The target is a PTS EIIB type-1 domain-containing protein from Gammaproteobacteria: MVSLKSFLHHVTRPQPATTQTLTEEEREQIARLVADFGGQENIESVDACMTRLRVKVKELTRVDTEALQSEGALGVIILGQEVHAIFGKQSDALRKLLDERFRNA

The starting binder is a nanobody: QVKLQQSGGGLVQPGGSLRLSCAASESLSNFNLAGWYRQAPGNQRELVATILKNGETYYADSVKGRFTISRDNAKNTVYLQMNNLEPGDTAVYYCNLVKQQTKGLSQEYWGQGTQVTVSS

Predicted complex (target, then binder):
């Protein structure tokens, strides 16, 4: 069943909220993730596999792994200078969001 | 030290079935998630199936509908039921368990690997 909220949207409201840019929530999520990895200068590279966001960092002591779990990581594993945050199916989407922020540095 | 003991592999004809087992040396309640990976010669290890502590499951598209991950907490064992096997399923299968070590940090553990060969 489609959500009643979605269904009622078209009854009398001719102004749908459509946008091709990041939502405010997405911008805030990116900012939190960057801070969790110790800030943009601490991030060397970002990659993803099927279930993991893999972030190579300069200083592990600047990474807030408890915050990463608060962001929804099912587990956080440290392998050398790589932080593997297990976000499941959302891992590639998060990689893309971080790449956009990383490119603007 | 967490130890994972795998069993249940072998040679099977196409269309056949096998059940893989992964027995942990401690309670499964200690782990946040479990999974099965496989690696065929010349390929990278790939995730096949995952089961979360809350019971939610995730499967690779190539095995969806044919493979089922499950667990038996009384036996501290994770299973992969593989039905309707195809030659492309031939690989070494590895179980993987992830345990919360401290707040914010986890450790992963791997089984020794079990060969599955599907041959006509």
């Amino acid at each position: 069943m489609v959500s009643l909220k979605s269904f009622l949207h078209h009854v009398t409201r001719p102004q749908p909220a459509t946008t091709q840019t990041l939502t405010e929530e997405e911008r805030e999520q990116i900012a939190r993730l960057v801070a969790d990895f110790g800030g943009q200068e601490n991030i060397e590279s970002v990659d993803a596999c099927m279930t993991r966001l893999r972030v190579k960092v300069k200083e592990l002591t600047r990474v807030d792994t408890e915050a990463l779990q608060s962001e929804g990581a099912l587990g956080v594993i440290i392998l050398g200078q790589e932080v593997h945050a297990i976000f499941g199916k959302q891992s590639d989407a998060l990689r893309k969001l971080l790449d956009e922020r990383f490119r603007n540095a | 030290q967490v130890k994972l003991q795998q069993s249940g592999g072998g040679l099977v004809q196409p269309g056949g079935s096998l059940r893989l087992s992964c027995a942990a040396s401690e309670s499964l309640s200690n782990f946040n998630l479990a999974g099965w990976y496989r690696q065929a010669p010349g390929n990278q290890r790939e995730l096949v199936a995952t089961i979360l502590k809350n019971g939610e499951t995730y499967y690779a598209d190539s095995v969806k509908g044919r493979f089922t991950i499950s667990r038996d907490n009384a036996k501290n064992t994770v299973y992969l039921q593989m039905n309707n096997l195809e030659p492309g399923d031939t690989a070494v299968y590895y179980c993987n368990l992830v345990k919360q070590q401290t707040k914010g940090l986890s450790q992963e553990y791997w089984g020794q690997g079990t060969q599955v060969t599907v041959s006509s």

The target site centers on strands carrying Arg52, Leu74 through Leu79, and Ile86. Beside them lie a helix with Thr65, Glu66 and Gln69, and loops bearing Cys49, Met50, Thr51, Gly88 and Lys89. The nanobody's CDR3 initially meets the helix and strands, while CDR1, CDR2 and the framework add contacts nearby. Numbering runs sequentially along each chain, without an antibody scheme.

All structures here are computed, so every effect on binding is a prediction rather than a measurement. Each round makes substitutions in the incumbent, the best binder so far, and is judged against it.

## Round 1

Q: In which direction do glutamine in place of Gly104 and phenylalanine in place of Ser106 push predicted binding?

A: Sharply downward. In the incumbent's CDR3, the Gly104 backbone hydrogen-bonds to target Thr65 and Gln69, while Ser106 lies against target Gly75 and pairs backbones with Val76. The variant yields no reliable pose. Such a close approach may leave little room for bulk, though neither substitution can be blamed individually.

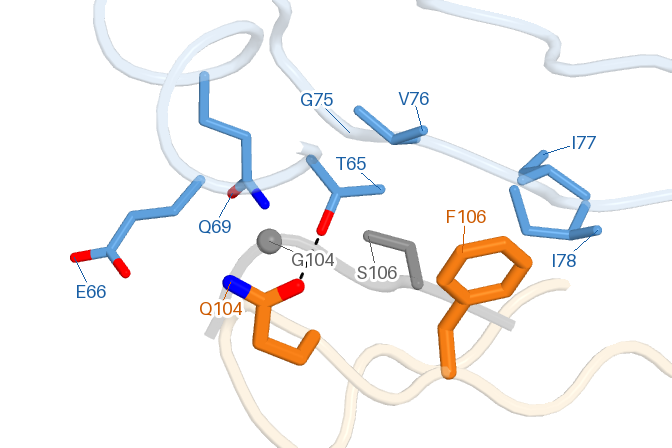
Gln104 and Phe106 near target Thr65, Gln69, Gly75 and Val76, with old side chains gray, new ones orange and target residues blue. Each close-up shows one of several predicted models, with close polar atoms joined by dashes; only those that persist from model to model count as bonds in the text.

## Round 2

Q: Does leucine in place of Lys103 weaken or strengthen the modeled grip?

A: It weakens it greatly. Lys103, in CDR3, rests against target Glu66. Leucine trades that contact for a backbone hydrogen bond to target Thr65, and the binder's Gly104 loses its bonds to Thr65 and Gln69. A positive side chain beside acidic Glu66 probably helps seat the loop.

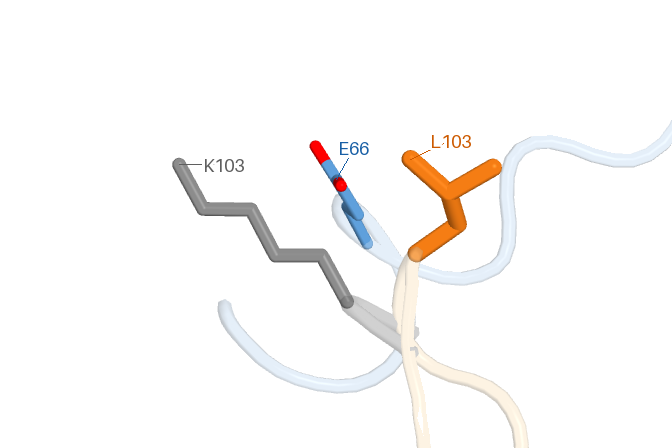
Leucine in place of Lys103, beside target Glu66.

## Round 3

Q: Would tyrosine in place of Leu33 be a step backward?

A: Yes, predicted binding worsens. Leu33, in CDR1, touches target Ile86. Tyrosine keeps that contact and hydrogen-bonds to target Thr51. The binder's Tyr58 and Asn96 also gain bonds, while Gly104 loses its bond to target Thr65. These mostly added contacts do not explain the decline.

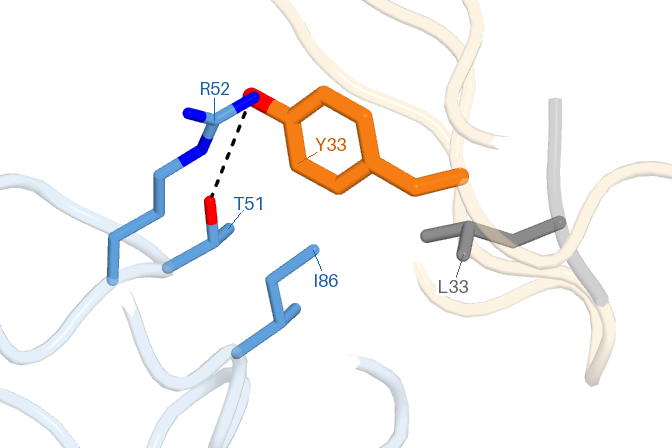
Tyrosine in place of Leu33, with target Thr51, Arg52 and Ile86.

## Round 4

Q: Which way does serine in place of Tyr58 move predicted binding?

A: Nowhere; it stays about the same. Tyr58, in CDR2, only grazes target Met50 and Thr51, and serine settles against Met50. The ring apparently contributes little in this design.

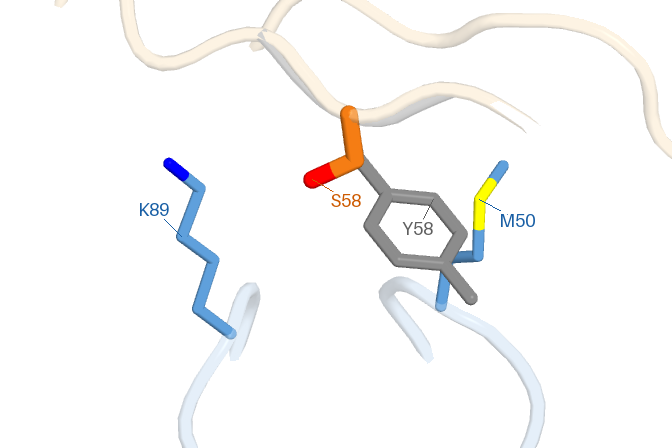
Serine in place of Tyr58 near target Met50 and Lys89, with the old binder overlaid on the new pose.

## Round 5

Q: Do threonine in place of Gly104 and isoleucine in place of Glu108 loosen or tighten the expected hold?

A: They loosen it severely. In the incumbent, Gly104 bonds to the target helix, and Glu108, also in CDR3, forms a salt bridge with target Arg52 and leans on Ile77. The variant cannot be placed with confidence. Losing the charge, losing glycine's backbone freedom, or both could be responsible.

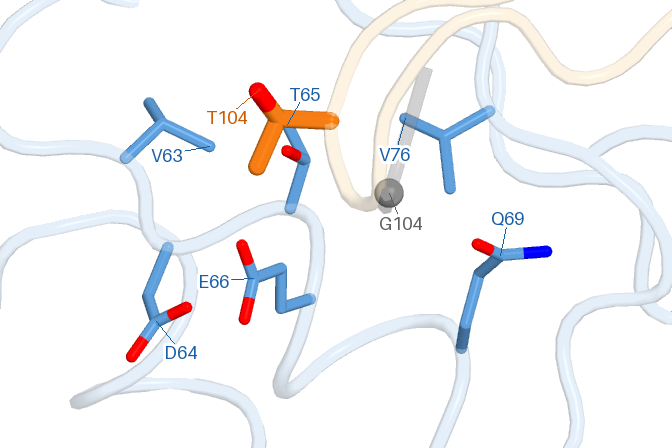
Threonine in place of Gly104 near target Thr65, Glu66 and Gln69, with the variant overlaid on the earlier pose.

## Round 6

Q: Is isoleucine in place of Ser106 a setback?

A: Yes, a large predicted one. Serine sits against target Gly75 and pairs backbones with Val76, whereas isoleucine leaves the model without a dependable pose. This substitution stands alone, so it suggests that a bulky side chain fits poorly where the two backbones meet.

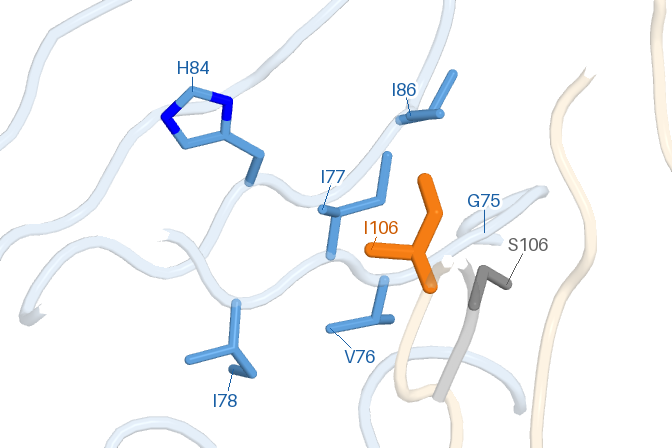
Isoleucine in place of Ser106 near target Gly75, Val76 and Ile77, with the variant overlaid on the earlier pose.

## Round 7

Q: Where does isoleucine in place of Asn32 take predicted binding?

A: Upward. Asn32, in CDR1, hydrogen-bonds to the backbone of target Leu74, and isoleucine nestles against that leucine instead. Covering a nonpolar residue is plausibly worth more here than a hydrogen bond that water could also supply. The Ile32 design becomes the incumbent.

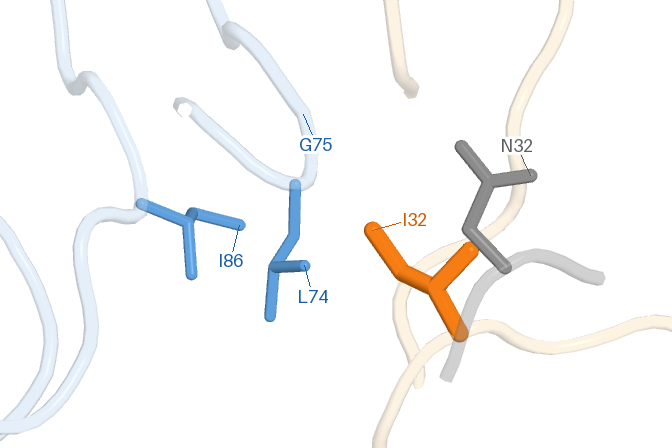
Isoleucine in place of Asn32, with target Leu74, Gly75 and Ile86.

## Round 8

Q: Do histidine in place of Lys103 and asparagine in place of Leu105 weaken or strengthen the computed grip?

A: They weaken it greatly. His103 makes no lasting contact where lysine met target Glu66. Leu105, in CDR3, lies against target Thr65 and Ile78, but asparagine bonds to the target's Gly80 backbone instead. The pose shifts, and the binder's Ile32 and Leu52 gain contacts while Leu33, Leu47 and Gln100 lose some. The loop may have lost two anchors, whose effects cannot be separated here.

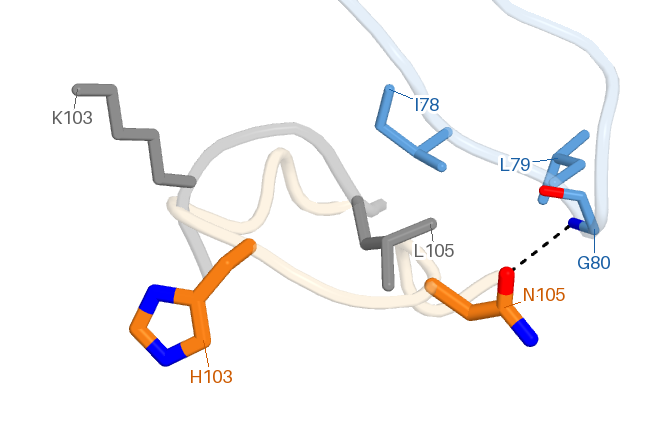
His103 and Asn105 with target Ile78, Leu79 and Gly80, the old binder overlaid on the new pose.

## Round 9

Q: Would asparagine in place of Lys103 cost the binder ground?

A: Yes, modeled binding worsens. Asparagine loses the contact with target Glu66 and finds no steady replacement. The binder's Ser106 gains contacts along the strand, but Gly104 releases target Thr65 and framework Leu47 leaves target Thr51. Since both nonpolar and polar replacements fall short, lysine's charge and reach probably matter.

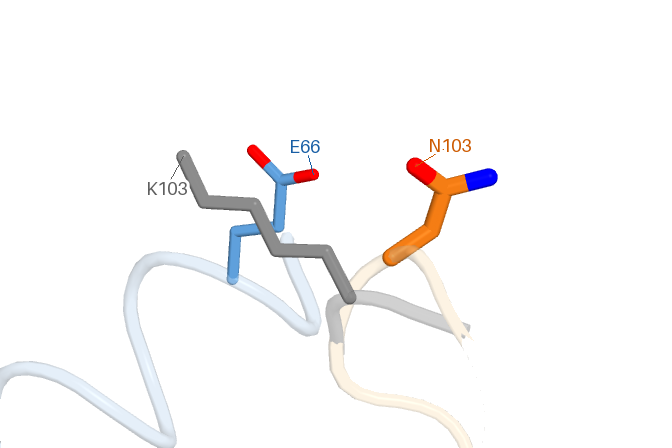
Asparagine in place of Lys103, beside target Glu66.

## Round 10

Q: In which direction does lysine in place of Leu105 push predicted binding?

A: Steeply downward. Leucine fits against target Thr65 and Ile78, while lysine holds on to nothing consistently. Its CDR3 neighbors Lys103 and Gly104 also lose contacts with the target helix. A charged group likely prefers water to this largely nonpolar patch, unsettling the loop.

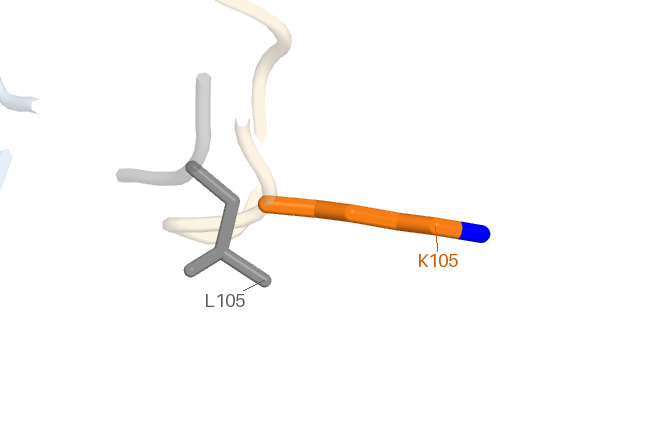
Lysine in place of Leu105, with the old binder overlaid on the new pose and no target residue close enough to draw.

## Round 11

Q: Does alanine in place of Ser106 loosen or tighten the modeled hold?

A: It tightens it. Alanine keeps serine's backbone pairing with target Val76 and adds contact with Gly75, which serine no longer touches in the incumbent. The binder's Gly104 now pairs with Val76 too, Lys103 takes over its bond to target Thr65, and Tyr58 bonds to the target's Lys89 backbone. Binder Leu47 and Gln100 each lose a contact. A methyl group seems to suit this tight spot better than a side chain with a hydroxyl. Ala106 joins Ile32 in the incumbent.

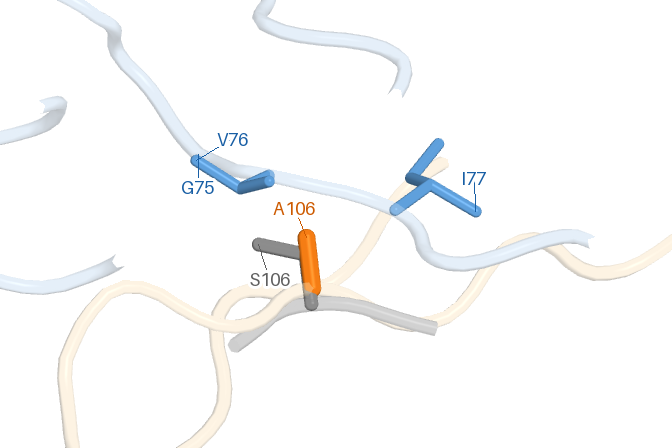
Alanine in place of Ser106, with target Gly75, Val76 and Ile77.

## Round 12

Q: Would phenylalanine in place of both Tyr58 and Leu105 be a step backward?

A: Yes, predicted binding is far worse. Phe58 stays against target Met50, Thr51 and Lys89 and adds Gly88, but loses the hydrogen bond to Lys89. Phe105 adds target Val76 and Ile77 to leucine's contacts. Meanwhile, binder Gly104 stops pairing with Val76 and Ala106 leaves target Gly75. The larger ring at 105 may disturb the loop's fit, though neither substitution is tested alone.

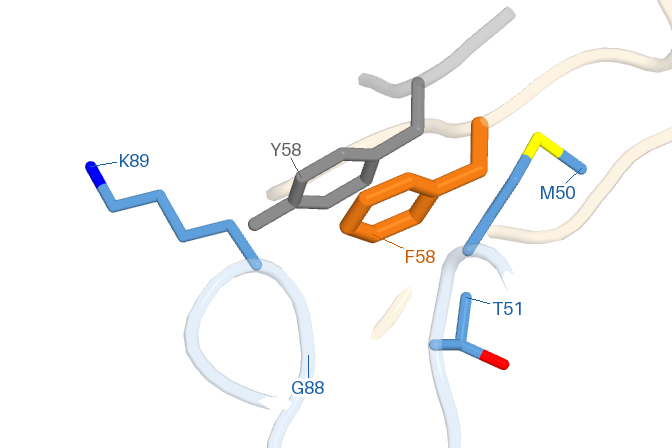
Phenylalanine in place of Tyr58, with target Met50, Thr51, Gly88 and Lys89.

## Round 13

Q: Which way does methionine in place of Glu108 send expected binding?

A: Far downward. Glutamate forms a salt bridge with target Arg52 and touches Ile77, and with methionine no trustworthy pose emerges. Methionine is similar in length but uncharged, which points to the charge pair as an important anchor.

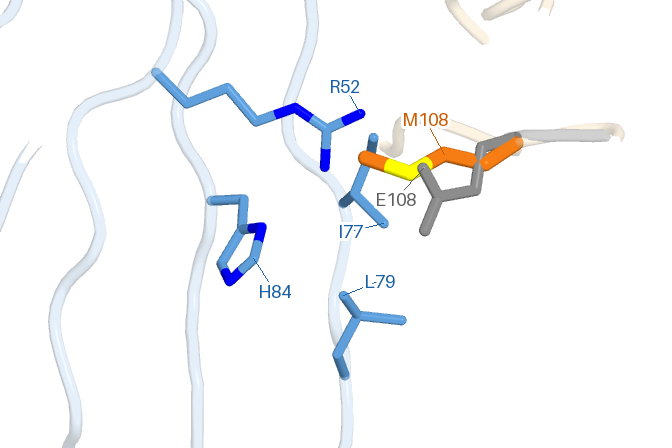
Methionine in place of Glu108 near target Arg52 and Ile77, with the variant overlaid on the earlier pose.

## Round 14

Q: Do isoleucine in place of Thr50 and asparagine in place of Leu105 weaken or strengthen the predicted grip?

A: They weaken it considerably. Ile50, in CDR2, touches target Thr51 just as threonine does. Asn105 loses target Thr65 and only brushes Ile78, while binder residues 103, 104 and 106 each lose a contact. The damage clusters around 105, hinting that a polar group suits it poorly, but Ile50 could contribute.

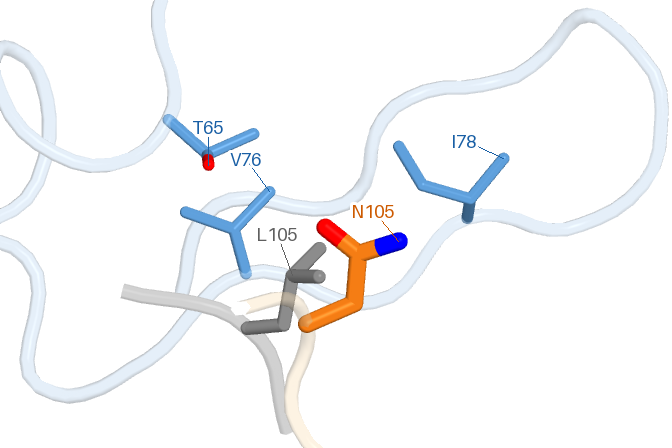
Asparagine in place of Leu105, with target Thr65, Val76 and Ile78.

## Round 15

Q: Are valine in place of Ile32 and phenylalanine in place of Asn96 a setback?

A: Yes, a major one in the model. The shorter Val32 only skims target Leu74, where isoleucine sits snugly. Phe96, in CDR3, scarcely reaches target Arg52, much like asparagine. The binder's Thr50 also leaves target Thr51. Thinner coverage of Leu74 may contribute, but the contacts do not fully explain so large a drop.

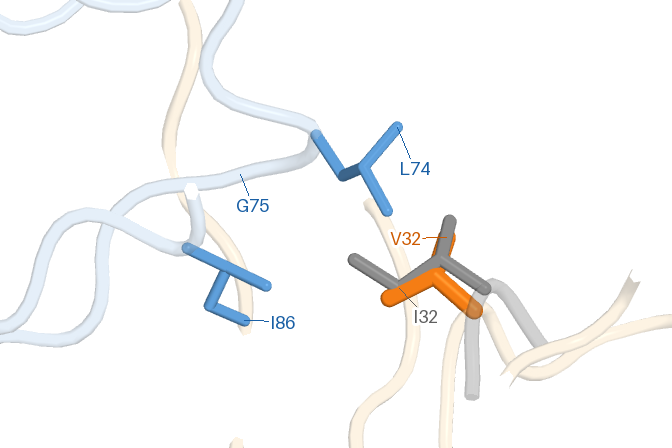
Valine in place of Ile32, with target Leu74, Gly75 and Ile86.

## Round 16

Q: Where does tyrosine in place of Ala106 take predicted binding?

A: Sharply downward. Tyrosine keeps alanine's contacts with target Gly75 and Val76 and adds a hydrogen bond to Gln69. However, binder Gly104 loses its pairing with Val76, and the bond to target Thr65 passes from Lys103 back to Gly104. Accommodating the ring apparently costs the loop more than the new contacts repay.

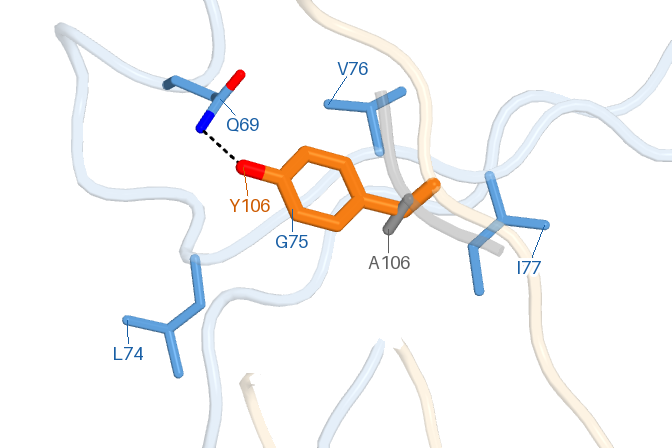
Tyrosine in place of Ala106, with target Gln69, Gly75 and Val76.

## Round 17

Q: Do glutamate in place of Tyr58 and tyrosine in place of Leu105 loosen or tighten the computed hold?

A: They loosen it greatly. Glu58 keeps target Met50 but loses Thr51 and Lys89, forming no salt bridge with that lysine. Tyr105 retains leucine's contacts with target Thr65 and Ile78, yet binder Lys103 lets go of the helix and Gly104 unpairs from target Val76. A ring at 105 again accompanies a disturbed loop, although either substitution could be responsible.

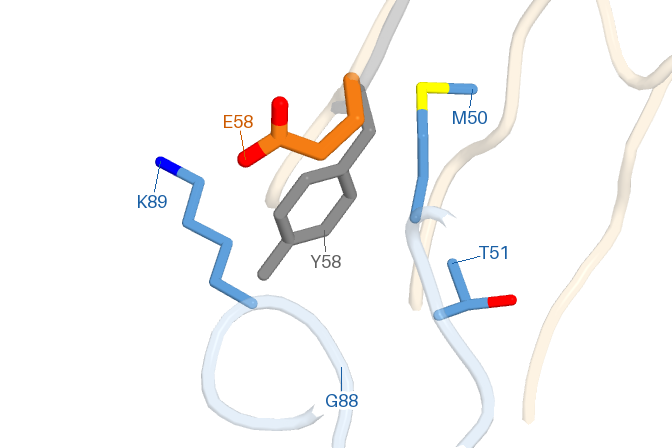
Glutamate in place of Tyr58, with target Met50, Thr51, Gly88 and Lys89.

## Round 18

Q: Would isoleucine in place of Leu33 be a step backward?

A: No, the prediction is more like standing still. Isoleucine keeps the contact with target Ile86 and adds Thr51, and binder Asn96 gains a hydrogen bond to target Arg52. The position seems to accept a side chain of leucine's size and character more readily than tyrosine. The incumbent keeps Leu33.

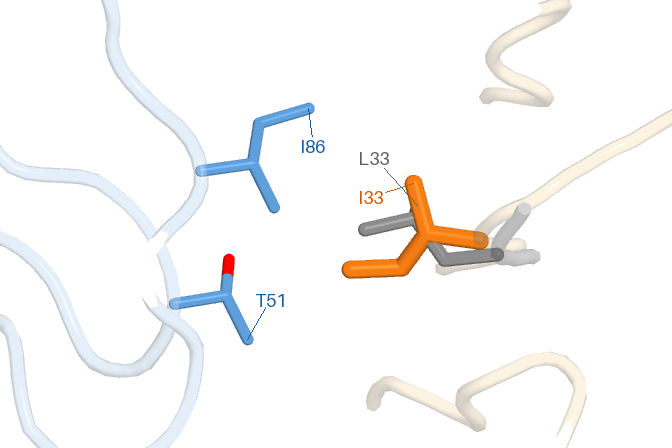
Isoleucine in place of Leu33, with target Thr51 and Ile86.

## Round 19

Q: In which direction do phenylalanine in place of Leu52 and valine in place of Tyr58 push predicted binding?

A: Upward. Leu52, in CDR2, touches only target Leu74, whereas phenylalanine also spans Thr51 and Gly88. Val58 gives up target Thr51 and the hydrogen bond to Lys89 but stays against Met50 and Lys89. Framework Ala60 now reaches Met50 as well. The pair may spread nonpolar contact more effectively over the target's loops, though neither earns the credit alone. Both enter the incumbent.

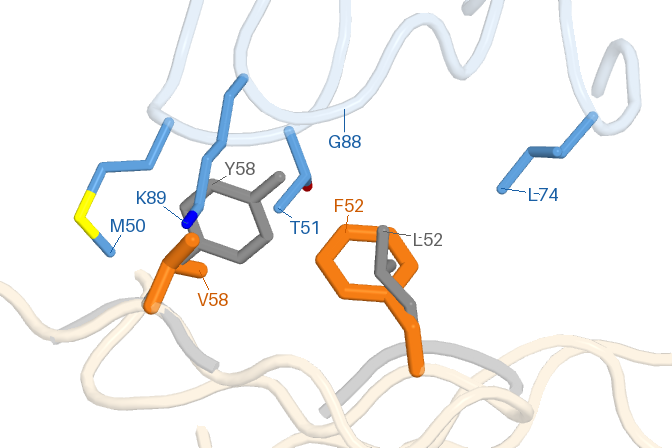
Phe52 and Val58, with target Met50, Thr51, Leu74, Gly88 and Lys89.

## The resulting design

The best design overall carries Ile32, Phe52, Val58 and Ala106: QVKLQQSGGGLVQPGGSLRLSCAASESLSNFILAGWYRQAPGNQRELVATIFKNGETVYADSVKGRFTISRDNAKNTVYLQMNNLEPGDTAVYYCNLVKQQTKGLAQEYWGQGTQVTVSS

It is predicted to bind far better than the starting nanobody, and its interface is modeled with confidence.

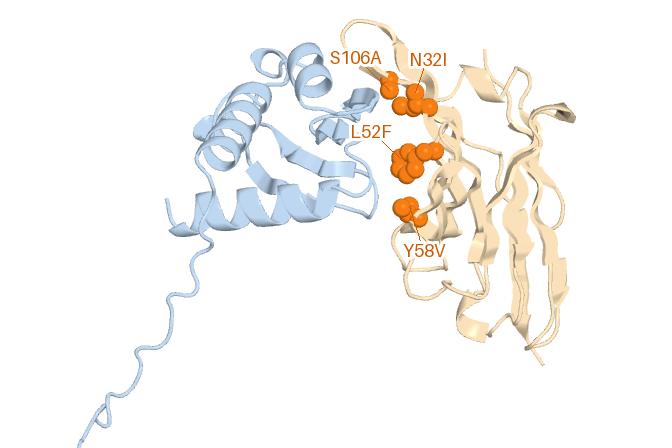
The final complex, with the target pale blue, the binder pale orange and side chains that differ from the start as orange spheres.

## What the target wants

The predictions favor a CDR3 that lies close along the target strand, with Gly104 and Ala106 pairing backbones with Val76. Position 106 does best with a tiny nonpolar side chain and poorly with bulk. Glycine is the safest choice at 104, although it is only ever replaced alongside another substitution.

Around that core, the models favor positive Lys103 beside target Glu66, negative Glu108 against target Arg52, and Leu105 against target Thr65. Lysine at 105 is predicted to be harmful on its own, and every pair placing asparagine or an aromatic ring there also fares badly.

Elsewhere, the predictions favor nonpolar coverage: Ile32 on target Leu74, leucine or isoleucine at 33 on target Ile86, and Phe52 together with Val58 across target Met50, Thr51, Leu74, Gly88 and Lys89. They argue against tyrosine at 33, against removing either CDR3 charge at 103 or 108, and against adding contacts at the expense of that loop's close backbone fit.